# Residue-level determinants of a modelled minibinder interface on HpnM

The target is the hopanoid biosynthesis associated membrane protein HpnM from *Acidithiobacillus*.

Target sequence: MIVRERYIKVIILTATCGLISLGSAGAWAAGLATQTSALSTNQVSTPEQVISDLNTALIQSMRTGPSGTYEQRFHILYPVIRSAFNFPLISQMTLGSGWNSLNISQQNQFVQVLTKYSAANYASHFDHYAGQKFTLSPPKMAAGGDVIITSVLISHDGAKNQFAYILRKSDGQWQILNVSTDGVSNMAIEKSEFTGALKKVGFDTLMEQLKAHTANLAQSHT

Starting binder sequence: MSLREKLKKTLEKFVKEGAITEEKKNRILEVAKNPELDKEVEALLKAAEEKGAKGTKYLLDTFVKD

The predicted pose of the binder on its target:
Amino acid sequence: MIVRERYIKVIILTATCGLISLGSAGAWAAGLATQTSALSTNQVSTPEQVISDLNTALIQSMRTGPSGTYEQRFHILYPVIRSAFNFPLISQMTLGSGWNSLNISQQNQFVQVLTKYSAANYASHFDHYAGQKFTLSPPKMAAGGDVIITSVLISHDGAKNQFAYILRKSDGQWQILNVSTDGVSNMAIEKSEFTGALKKVGFDTLMEQLKAHTANLAQSHT
Amino acid sequence: MSLREKLKKTLEKFVKEGAITEEKKNRILEVAKNPELDKEVEALLKAAEEKGAKGTKYLLDTFVKD
């Protein structure tokens, strides 16, 4: 029996870190050192820019390569994921009615734990670069003013994986509420698992399980 | 053949091909017991048919909790 890793792919959410930041230093490409970064700091990121910044960080994580560590990848990804996703709202959605049974301290704990857990999953899975590239669709309007951005990861051998993001503007910032992978809603999977676990084992045990999974991802060998 | 029976058969094939472990198969089947996820299971089966085990890796990883 393998006990090495039981990693949930997934899903991601981050509370407000680096809000209103346009990845300005990251636009510092070779030969493009301009005043554009200063102008960008006065501009709210578009839905496209949020996903583009996430994809850039995912490539950067993958490019750490065989010599990179999980800690290096987590360090790259955590701030970007934390700011790109609305973890408070997604936490409410994944716990359903169970969210209302939590006190404020428990709610804040769940948001923090889910944020780190989500970033850990990305750092664990985006660890090898072999020429993959992302596409980015034009935005599509959804009900209630939400926006859908589709990104396709194209591997060197031509294999494709589609990620559909739903974004909502909150406090002047576009943030991701859900990712669907090849037609599968990540919110649907998480809601099923977290509401079930909350009923079956209770809040404290659920927190211990998520923290343990996060620690296991940090200890994975590369 | 029921949706769950199709899923089990597909995942058993993937185990025999060495694409996933028996443990991962069992965990995916456990997640898939929730009938509210029938659309997600249908999407997984469609992707498995179209792309095989390798092309379905990210999707299989979405179903596995832990």
């Amino acid at each position: 029996m393998i006990v090495r890793e039981r990693y949930i792919k997934v899903i991601i959410l981050t509370a407000t870190c680096g809000l209103i930041s346009l990845g300005s230093a990251g636009a510092w490409a070779a030969g493009l050192a301009t005043q554009t970064s200063a102008l960008s700091t006065n501009q709210v990121s578009t839905p496209e820019q949020v996903i583009s910044d996430l994809n850039t960080a995912l490539i950067q994580s993958m490019r750490t390569g065989p010599s990179g560590t999980y800690e290096q990848r987590f360090h790259i990804l955590y701030p970007v994921i934390r700011s790109a996703f609305n973890f408070p709202l997604i936490s409410q959605m994944t716990l359903g009615s169970g969210w209302n049974s939590l006190n404020i301290s428990q709610q804040n704990q769940f948001v923090q734990v889910l944020t780190k857990y989500s970033a850990a999953n990305y750092a664990s899975h985006f660890d090898h670069y072999a020429g993959q590239k992302f596409t980015l669709s034009p935005p599509k309007m959804a009900a209630g003013g939400d926006v859908i951005i589709t990104s396709v990861l194209i591997s060197h051998d031509g294999a494709k994986n589609q990620f559909a993001y739903i974004l909502r503007k909150s406090d002047g910032q576009w943030q991701i509420l859900n990712v669907s992978t090849d037609g599968v809603s990540n919110m649907a999977i998480e809601k099923s698992e977290f509401t079930g676990a909350l009923k079956k084992v209770g809040f404290d045990t659920l927190m211990e399980q998520l923290k343990a999974h996060t620690a296991n991802l940090a200890q994975s060998h590369t | 053949m029921s949706l769950r029976e199709k899923l089990k058969k597909t995942l058993e094939k993937f185990v025999k091909e060495g694409a996933i472990t028996e443990e991962k198969k069992n965990r995916i089947l456990e997640v898939a017991k929730n009938p509210e996820l029938d659309k997600e299971v249908e999407a997984l089966l469609k992707a498995a048919e179209e792309k095989g085990a390798k092309g379905t890796k990210y999707l299989l990883d979405t179903f596995v909790k832990d």

No assay was run: the structures, and every effect on binding described here, are predictions from a model.

## Position 37 and the last helix

The first variant, L37F/D61Q/F63L, is compared with the starting design, which serves as the first baseline. It comes out ahead in the prediction and becomes the new baseline. At position 37, in a binder loop, phenylalanine rests on the same target residues as leucine did: Ala188, Ile189 and Ser192. Position 61, in the binder's last helix, changes more. Asp61 only grazes target His125, whereas Gln61 hydrogen-bonds to target Asn121 and His125. Leu63 has looser contact with target Val184 and Ile189 than Phe63 had. The binder also shifts on the target, and its Asn34 loses a hydrogen bond to target Ser192. The new polar contacts of Gln61 may help, but the three substitutions are not separated.

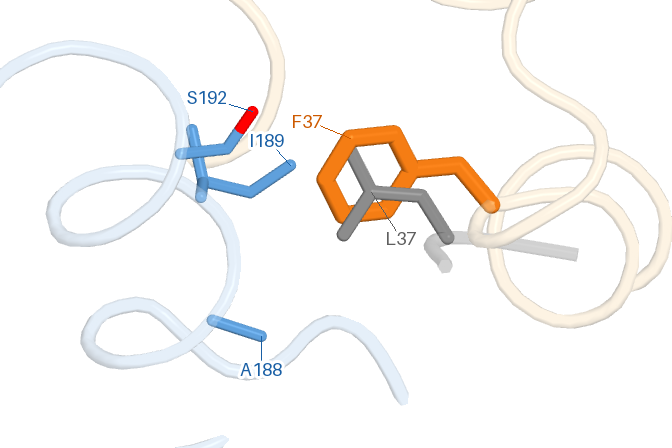
Close-up of L37F, with the old side chain in gray, the new one in orange and target residues Ala188, Ile189 and Ser192 in blue. The close-ups each come from a single predicted structure, whose polar contacts are dashed; the text goes by what most predictions agree on, which may be fewer bonds.

## Helix 3 beside Asp182, and the C-terminal loop

The next variant combines A43K, K51Y and T62L. Its predicted binding is greatly reduced, and the baseline stands. In the baseline, binder Ala43 sits close to target Asp182 and Val184. Lys51 forms a salt bridge with target Asp182 and a hydrogen bond to the backbone of target Lys160, and Thr62 hydrogen-bonds to target Thr181. The model finds no reliable placement for the variant, so there are no new contacts to compare. One plausible cost is that tyrosine, being uncharged, cannot replace the Lys51 salt bridge.

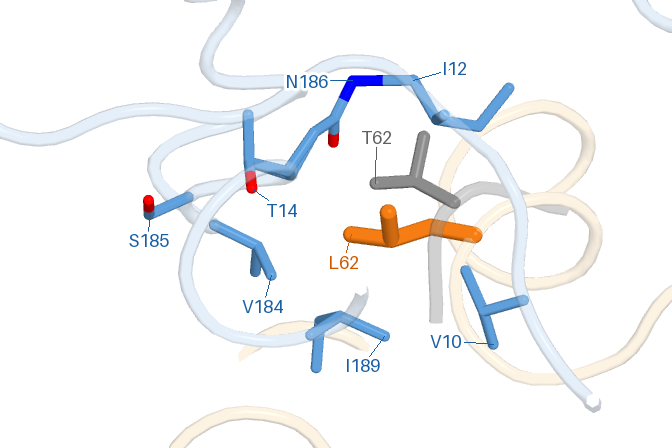
Close-up of T62L near target residues Val184, Asn186 and Ile189.

K65Q is a single substitution in the binder's C-terminal loop. It ranks far worse than the baseline and is dropped. Lys65 lies against target Tyr117 and Asn121, hydrogen-bonds to target Asn186 and pairs with the negative charge of target Glu190. The variant again has no reliable predicted placement. Glutamine probably falls short because it gives up the positive charge without supplying a large hydrophobic surface in return.

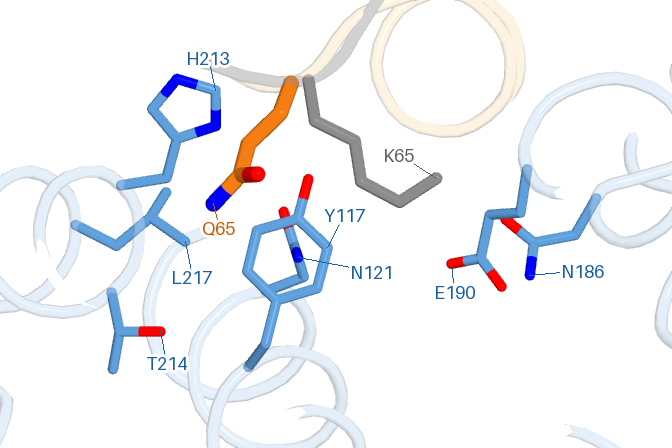
Close-up of K65Q, laid onto the baseline pose, near target residues Tyr117, Asn121, Asn186 and Glu190.

## Position 37 again, with helix 3 and the C-terminal loop

F37R, also tested alone, underperforms the baseline in silico, so Phe37 stays. The phenylalanine covers target Ala188, Ile189 and Ser192. The arginine keeps only light contact, with Ile189, Ser192 and Glu193, and the backbone hydrogen bond from binder Gly55 to target Asn161 is lost. The likely reason is that a charged side chain is a poor substitute for a hydrophobic one beside alanine and isoleucine.

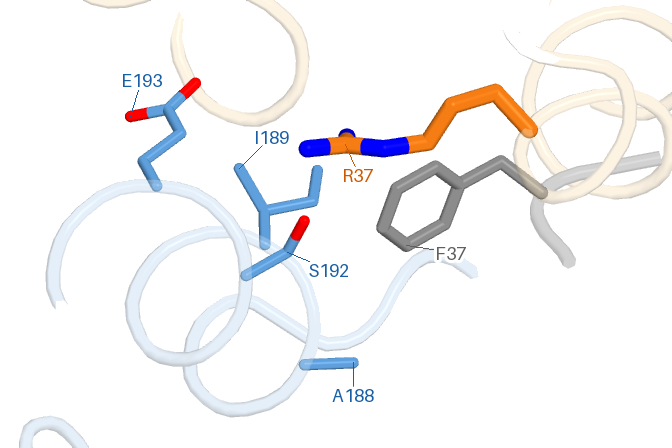
Close-up of F37R near target residues Ala188, Ile189, Ser192 and Glu193.

The variant F37L/L44F/K65F restores leucine at position 37 and changes two further sites. It ranks better and replaces the baseline. Leu37 covers the same three target residues as Phe37. Phe44, in helix 3, comes near target Val184, where Leu44 had no steady contact. The largest change is at position 65: Lys65 gives up its polar contacts and its salt bridge with target Glu190, while Phe65 settles among target Ile12, Glu193, Phe194, Gln209 and Leu210. The binder shifts as a whole, and Asn34 regains its hydrogen bond to target Ser192. Hydrophobic burial by Phe65 could outweigh the lost salt bridge, though no variant isolates K65F from its partners.

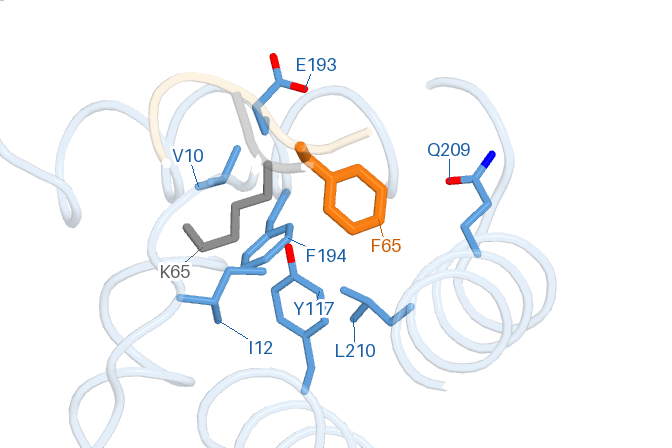
Close-up of K65F, with the old binder laid onto the new pose, near target residues Ile12, Glu193, Phe194, Gln209 and Leu210.

## Position 34, helix 4 and the C-terminal loop

N34L/L59F/L60Y joins one loop substitution to two in helix 4. Predicted binding is greatly reduced, and the baseline is kept. Leu34 cannot make the side-chain hydrogen bond that Asn34 forms with target Ser192, which is a probable part of the loss. Phe59 holds the earlier contacts with target Thr181 and Val184 and adds Asp182. Tyr60 moves from the edge of target Ile8 and Lys9 to the edge of His125. Binder Lys57 even gains a salt bridge with target Asp127, so the contacts only partly account for the size of the drop.

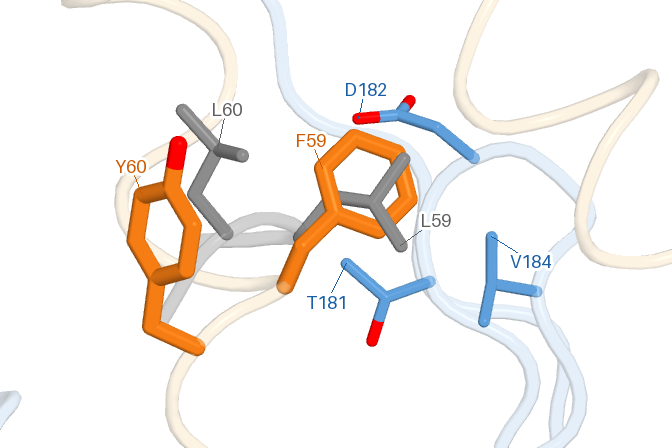
Close-up of L59F and L60Y near target residues Thr181, Asp182 and Val184.

With V31I/K54R/D66N, predicted binding is essentially unchanged, and the baseline is retained. Ile31, in helix 2, keeps Val31's contact with target Glu193. Arg54 comes near target Asp157, where Lys54 had no steady contact. At the C-terminus, Asp66 lies against target His213 and Asn66 against Leu217 instead. Elsewhere, Lys57 gains a salt bridge with target Asp127, while Phe65 loses its contact with target Gln209. These are mild changes in size and polarity, which fits the flat result, although gains and losses could also be cancelling.

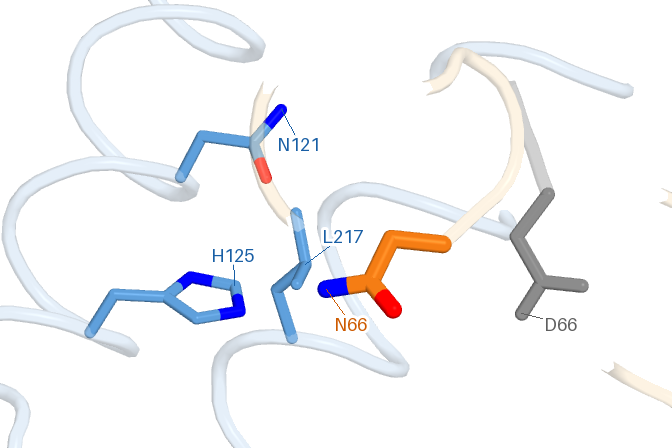
Close-up of D66N, with the old binder laid onto the new pose, near target residues Asn121, His125 and Leu217.

N34D/A47E/F65L falls far behind in the prediction and is not carried forward. Asp34 preserves the hydrogen bond to target Ser192, so losing that bond cannot be the cause. Glu47, replacing a small alanine in helix 3, places a negative charge close to target Asp182, where repulsion is a reasonable suspect. Leu65 touches target Tyr117 and Phe194 but no longer reaches Ile12, Glu193, Gln209 or Leu210. The share of each substitution remains unknown.

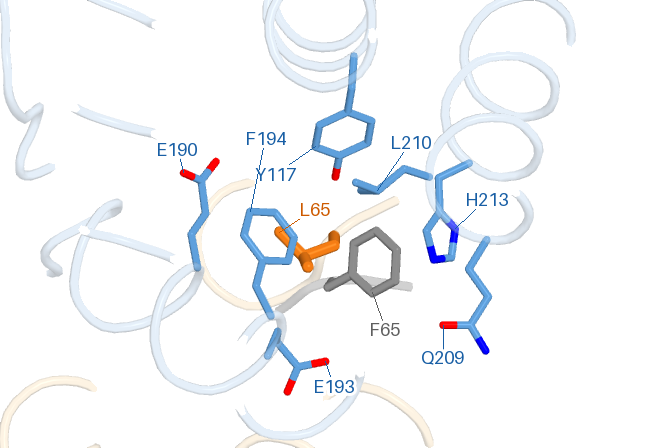
Close-up of F65L near target residues Tyr117, Glu193, Phe194, Gln209 and Leu210.

## Helix 4 and the loop that follows it

Y58E/Q61F/V64I ranks worse than the baseline, which therefore stays. Tyr58 lies among target Phe126, Leu153, Asn161 and Phe163; Glu58 leaves all four and hydrogen-bonds to target His125. Phe61 lies against target Thr14 and His125, and Ile64 gains contact with target Tyr117 and Phe194. As the binder shifts, Phe65 loses target Gln209 and Leu210. A charged glutamate probably suits the largely aromatic and aliphatic surroundings of position 58 less well than tyrosine, but the three changes are not separated.

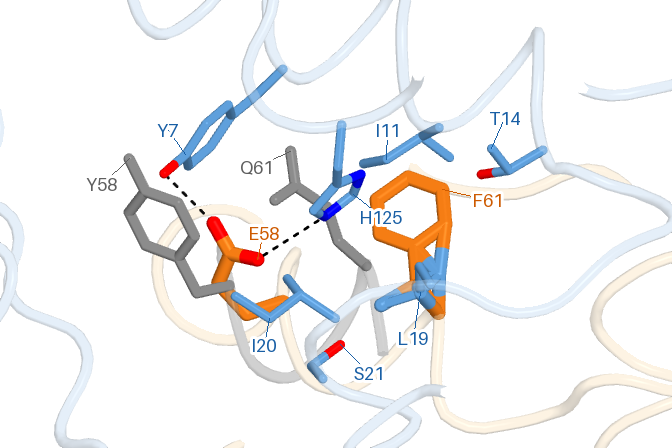
Close-up of Y58E and Q61F near target residues Thr14 and His125.

L63F, a single substitution, outperforms the baseline in silico and becomes the new one. It returns position 63 to the residue in the starting design. Leu63 only skirts target Val10, Val184 and Ile189, while Phe63 sits firmly against Ile189, perhaps because its larger hydrophobic surface covers the isoleucine better. The shifted pose also lets binder Lys57 form a salt bridge with target Asp127 and a hydrogen bond to the backbone of target His125.

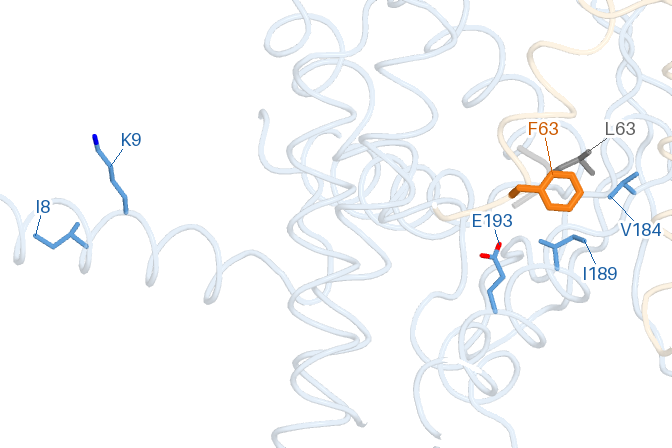
Close-up of L63F near target residues Val184, Ile189 and Glu193.

In A43M/K57D/Y58D, one substitution lies in helix 3 and two in helix 4. The variant ranks far worse, leaving the baseline in place. Ala43 rests on target Gly183, Lys57 pairs with target Asp127, and Tyr58 is surrounded by target His125, Phe126, Leu153, Asn161 and Phe163. No reliable placement is predicted for the variant. K57D would set a negative charge where the lysine had faced a target aspartate, a likely source of trouble, but its effect is not isolated.

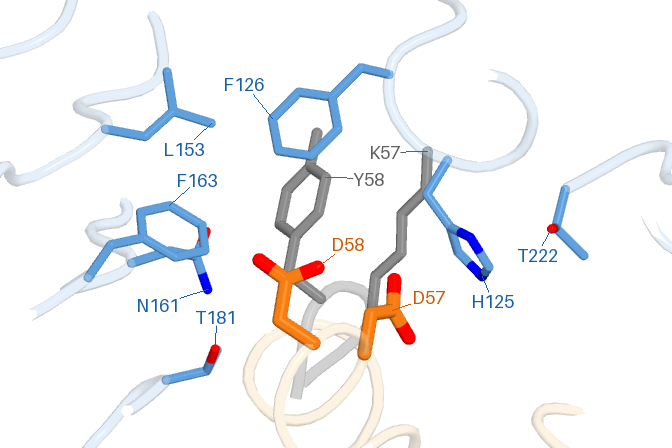
Close-up of K57D and Y58D, laid onto the baseline pose, near target residues His125, Phe126, Leu153, Asn161 and Phe163.

F63Y adds only a hydroxyl group to the phenylalanine. Even so, it comes out behind in the prediction, and Phe63 is kept. Tyr63 leaves target Ile189 for Tyr117, Glu193, Phe194, Leu210 and His213, and its backbone hydrogen-bonds to Tyr117. Meanwhile binder Glu40 loses contact with target Ile189, and binder Val64 loses both its contact with target Tyr117 and its backbone hydrogen bond to Glu193. Position 63 itself has more contacts than before, so contacts alone do not explain the result.

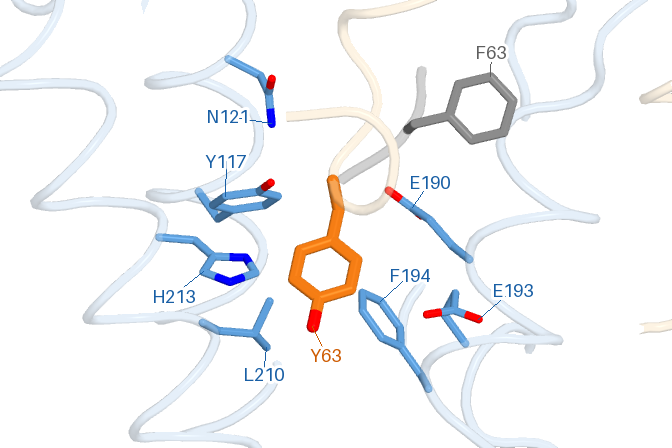
Close-up of F63Y, with the old binder laid onto the new pose, near target residues Tyr117, Glu193, Phe194, Leu210 and His213.

## From helix 2 to the C-terminal loop

R27K/L37M/F65Y makes three conservative-looking substitutions. Predicted binding drops sharply, and none is kept. Arg27, in helix 2, forms a salt bridge with target Glu193; Lys27 only approaches it. Met37 retains target Ala188 but loses Ile189 and Ser192. Tyr65 exchanges target Phe194, Leu206, Gln209 and Leu210 for His213 alone. Weaker contact at all three positions fits the decline, but their shares cannot be told apart.

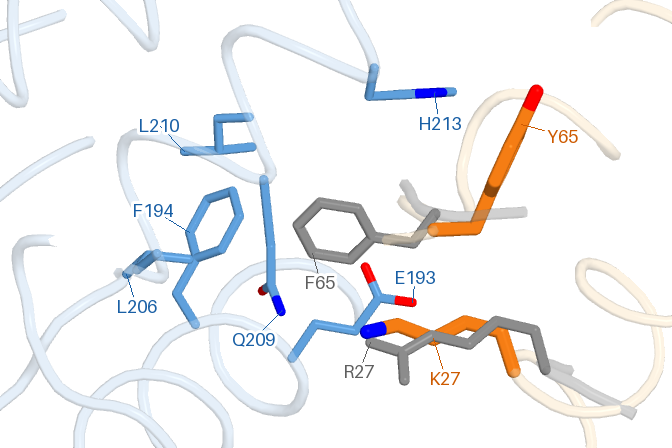
Close-up of R27K and F65Y near target residues Glu193, Phe194, Leu206, Gln209 and Leu210.

E40L/Y58K/L59I also ranks far worse, and the baseline holds. Leu40 keeps target Val184 and Ile189 but loses Ser185 and Ala188. Lys58 retains Phe126 and Asn161 but gives up His125, Leu153 and Phe163, plausibly because lysine lacks tyrosine's aromatic surface. Ile59 keeps the contacts of Leu59 and adds target Asp182. Binder Lys57 also loses its contacts with target His125.

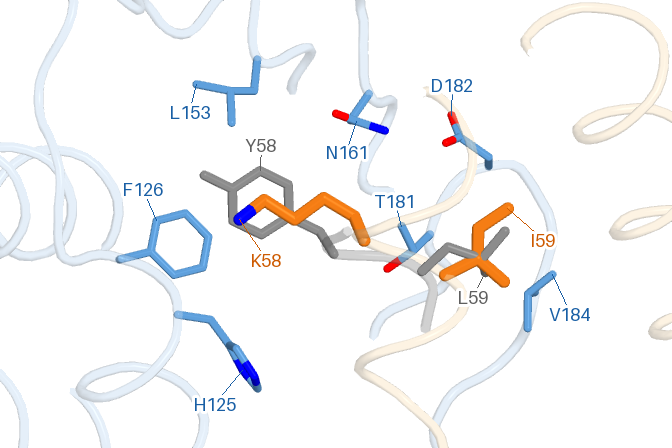
Close-up of Y58K and L59I near target residues Phe126, Asn161, Thr181, Asp182 and Val184.

Q61T, made alone, leaves predicted binding about the same, and Gln61 remains in the baseline. Thr61 keeps the backbone hydrogen bond to target Asn121 and the contact with target His125. Only the side-chain hydrogen bond to His125 disappears, which suggests that this bond adds little to the prediction.

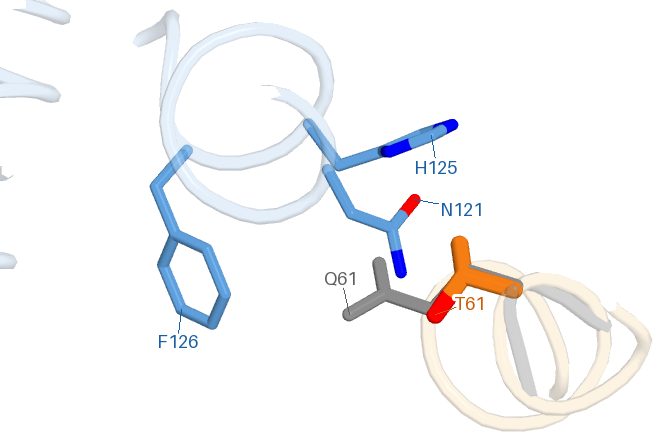
Close-up of Q61T near target residues Asn121 and His125.

The variant R27N/Q61H/V64S underperforms the baseline in silico and is set aside. Asn27 has no steady contact with the target, so the salt bridge to Glu193 is gone. His61 still lies against target His125 but makes neither of Gln61's hydrogen bonds. Ser64 only brushes target Tyr117 and His213, where Val64 also touches Glu193 and Phe194 and makes backbone hydrogen bonds to Glu193 and His213. Losing the charge at position 27 is one likely contributor among several.

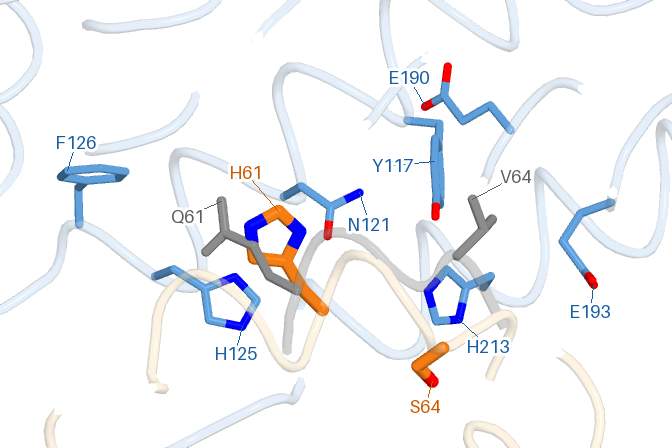
Close-up of Q61H and V64S near target residues Tyr117, Asn121, His125, Glu193 and His213.

## The final complex

The best design overall is the baseline set by L63F. It differs from the starting design by D61Q, L44F and K65F, and its predicted binding is far better.

Final binder sequence: MSLREKLKKTLEKFVKEGAITEEKKNRILEVAKNPELDKEVEAFLKAAEEKGAKGTKYLLQTFVFD

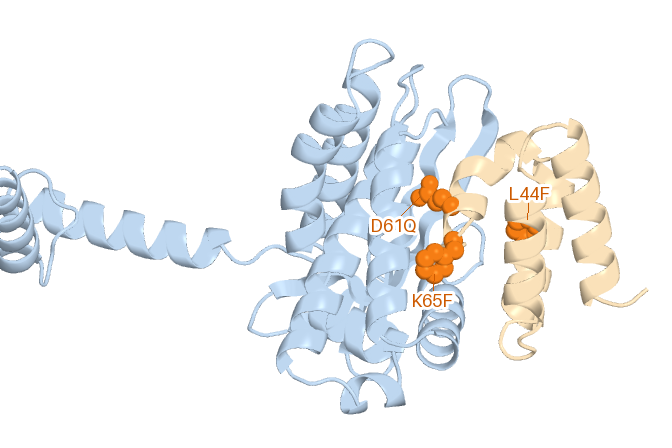
The whole final complex, with the target in pale blue, the binder in pale orange and the side chains that differ from the start as orange spheres.

## What this target wants from a binder

The predictions favor hydrophobic side chains against the target's 184–194 segment and the nearby helix around Leu206 to Leu210. Position 37 suits leucine or phenylalanine; arginine alone ranks worse, and methionine appears only in a losing combination. Position 63 favors phenylalanine over both leucine and tyrosine in single substitutions. Phenylalanine is also the best residue found at position 65, although it arrived with other changes; glutamine fails there alone, in place of lysine, and leucine and tyrosine fail in combinations.

Tyrosine at position 58 suits the pocket formed by target Phe126, Leu153, Asn161 and Phe163. Glutamate, aspartate and lysine all appear there in losing variants, though never alone.

Around this surface, the predictions favor positive charges opposite the target's acids: Arg27 for Glu193, Lys51 for Asp182 and Lys57 for Asp127. Added negative charge near Asp182 or Asp127 is best avoided, as is a bulky residue at position 43, where Ala43 meets Gly183. This advice rests on combined substitutions and remains tentative. So does the case for Asn34, since aspartate keeps the hydrogen bond to Ser192 yet sits in a losing variant. Position 61 is more forgiving, at least toward threonine.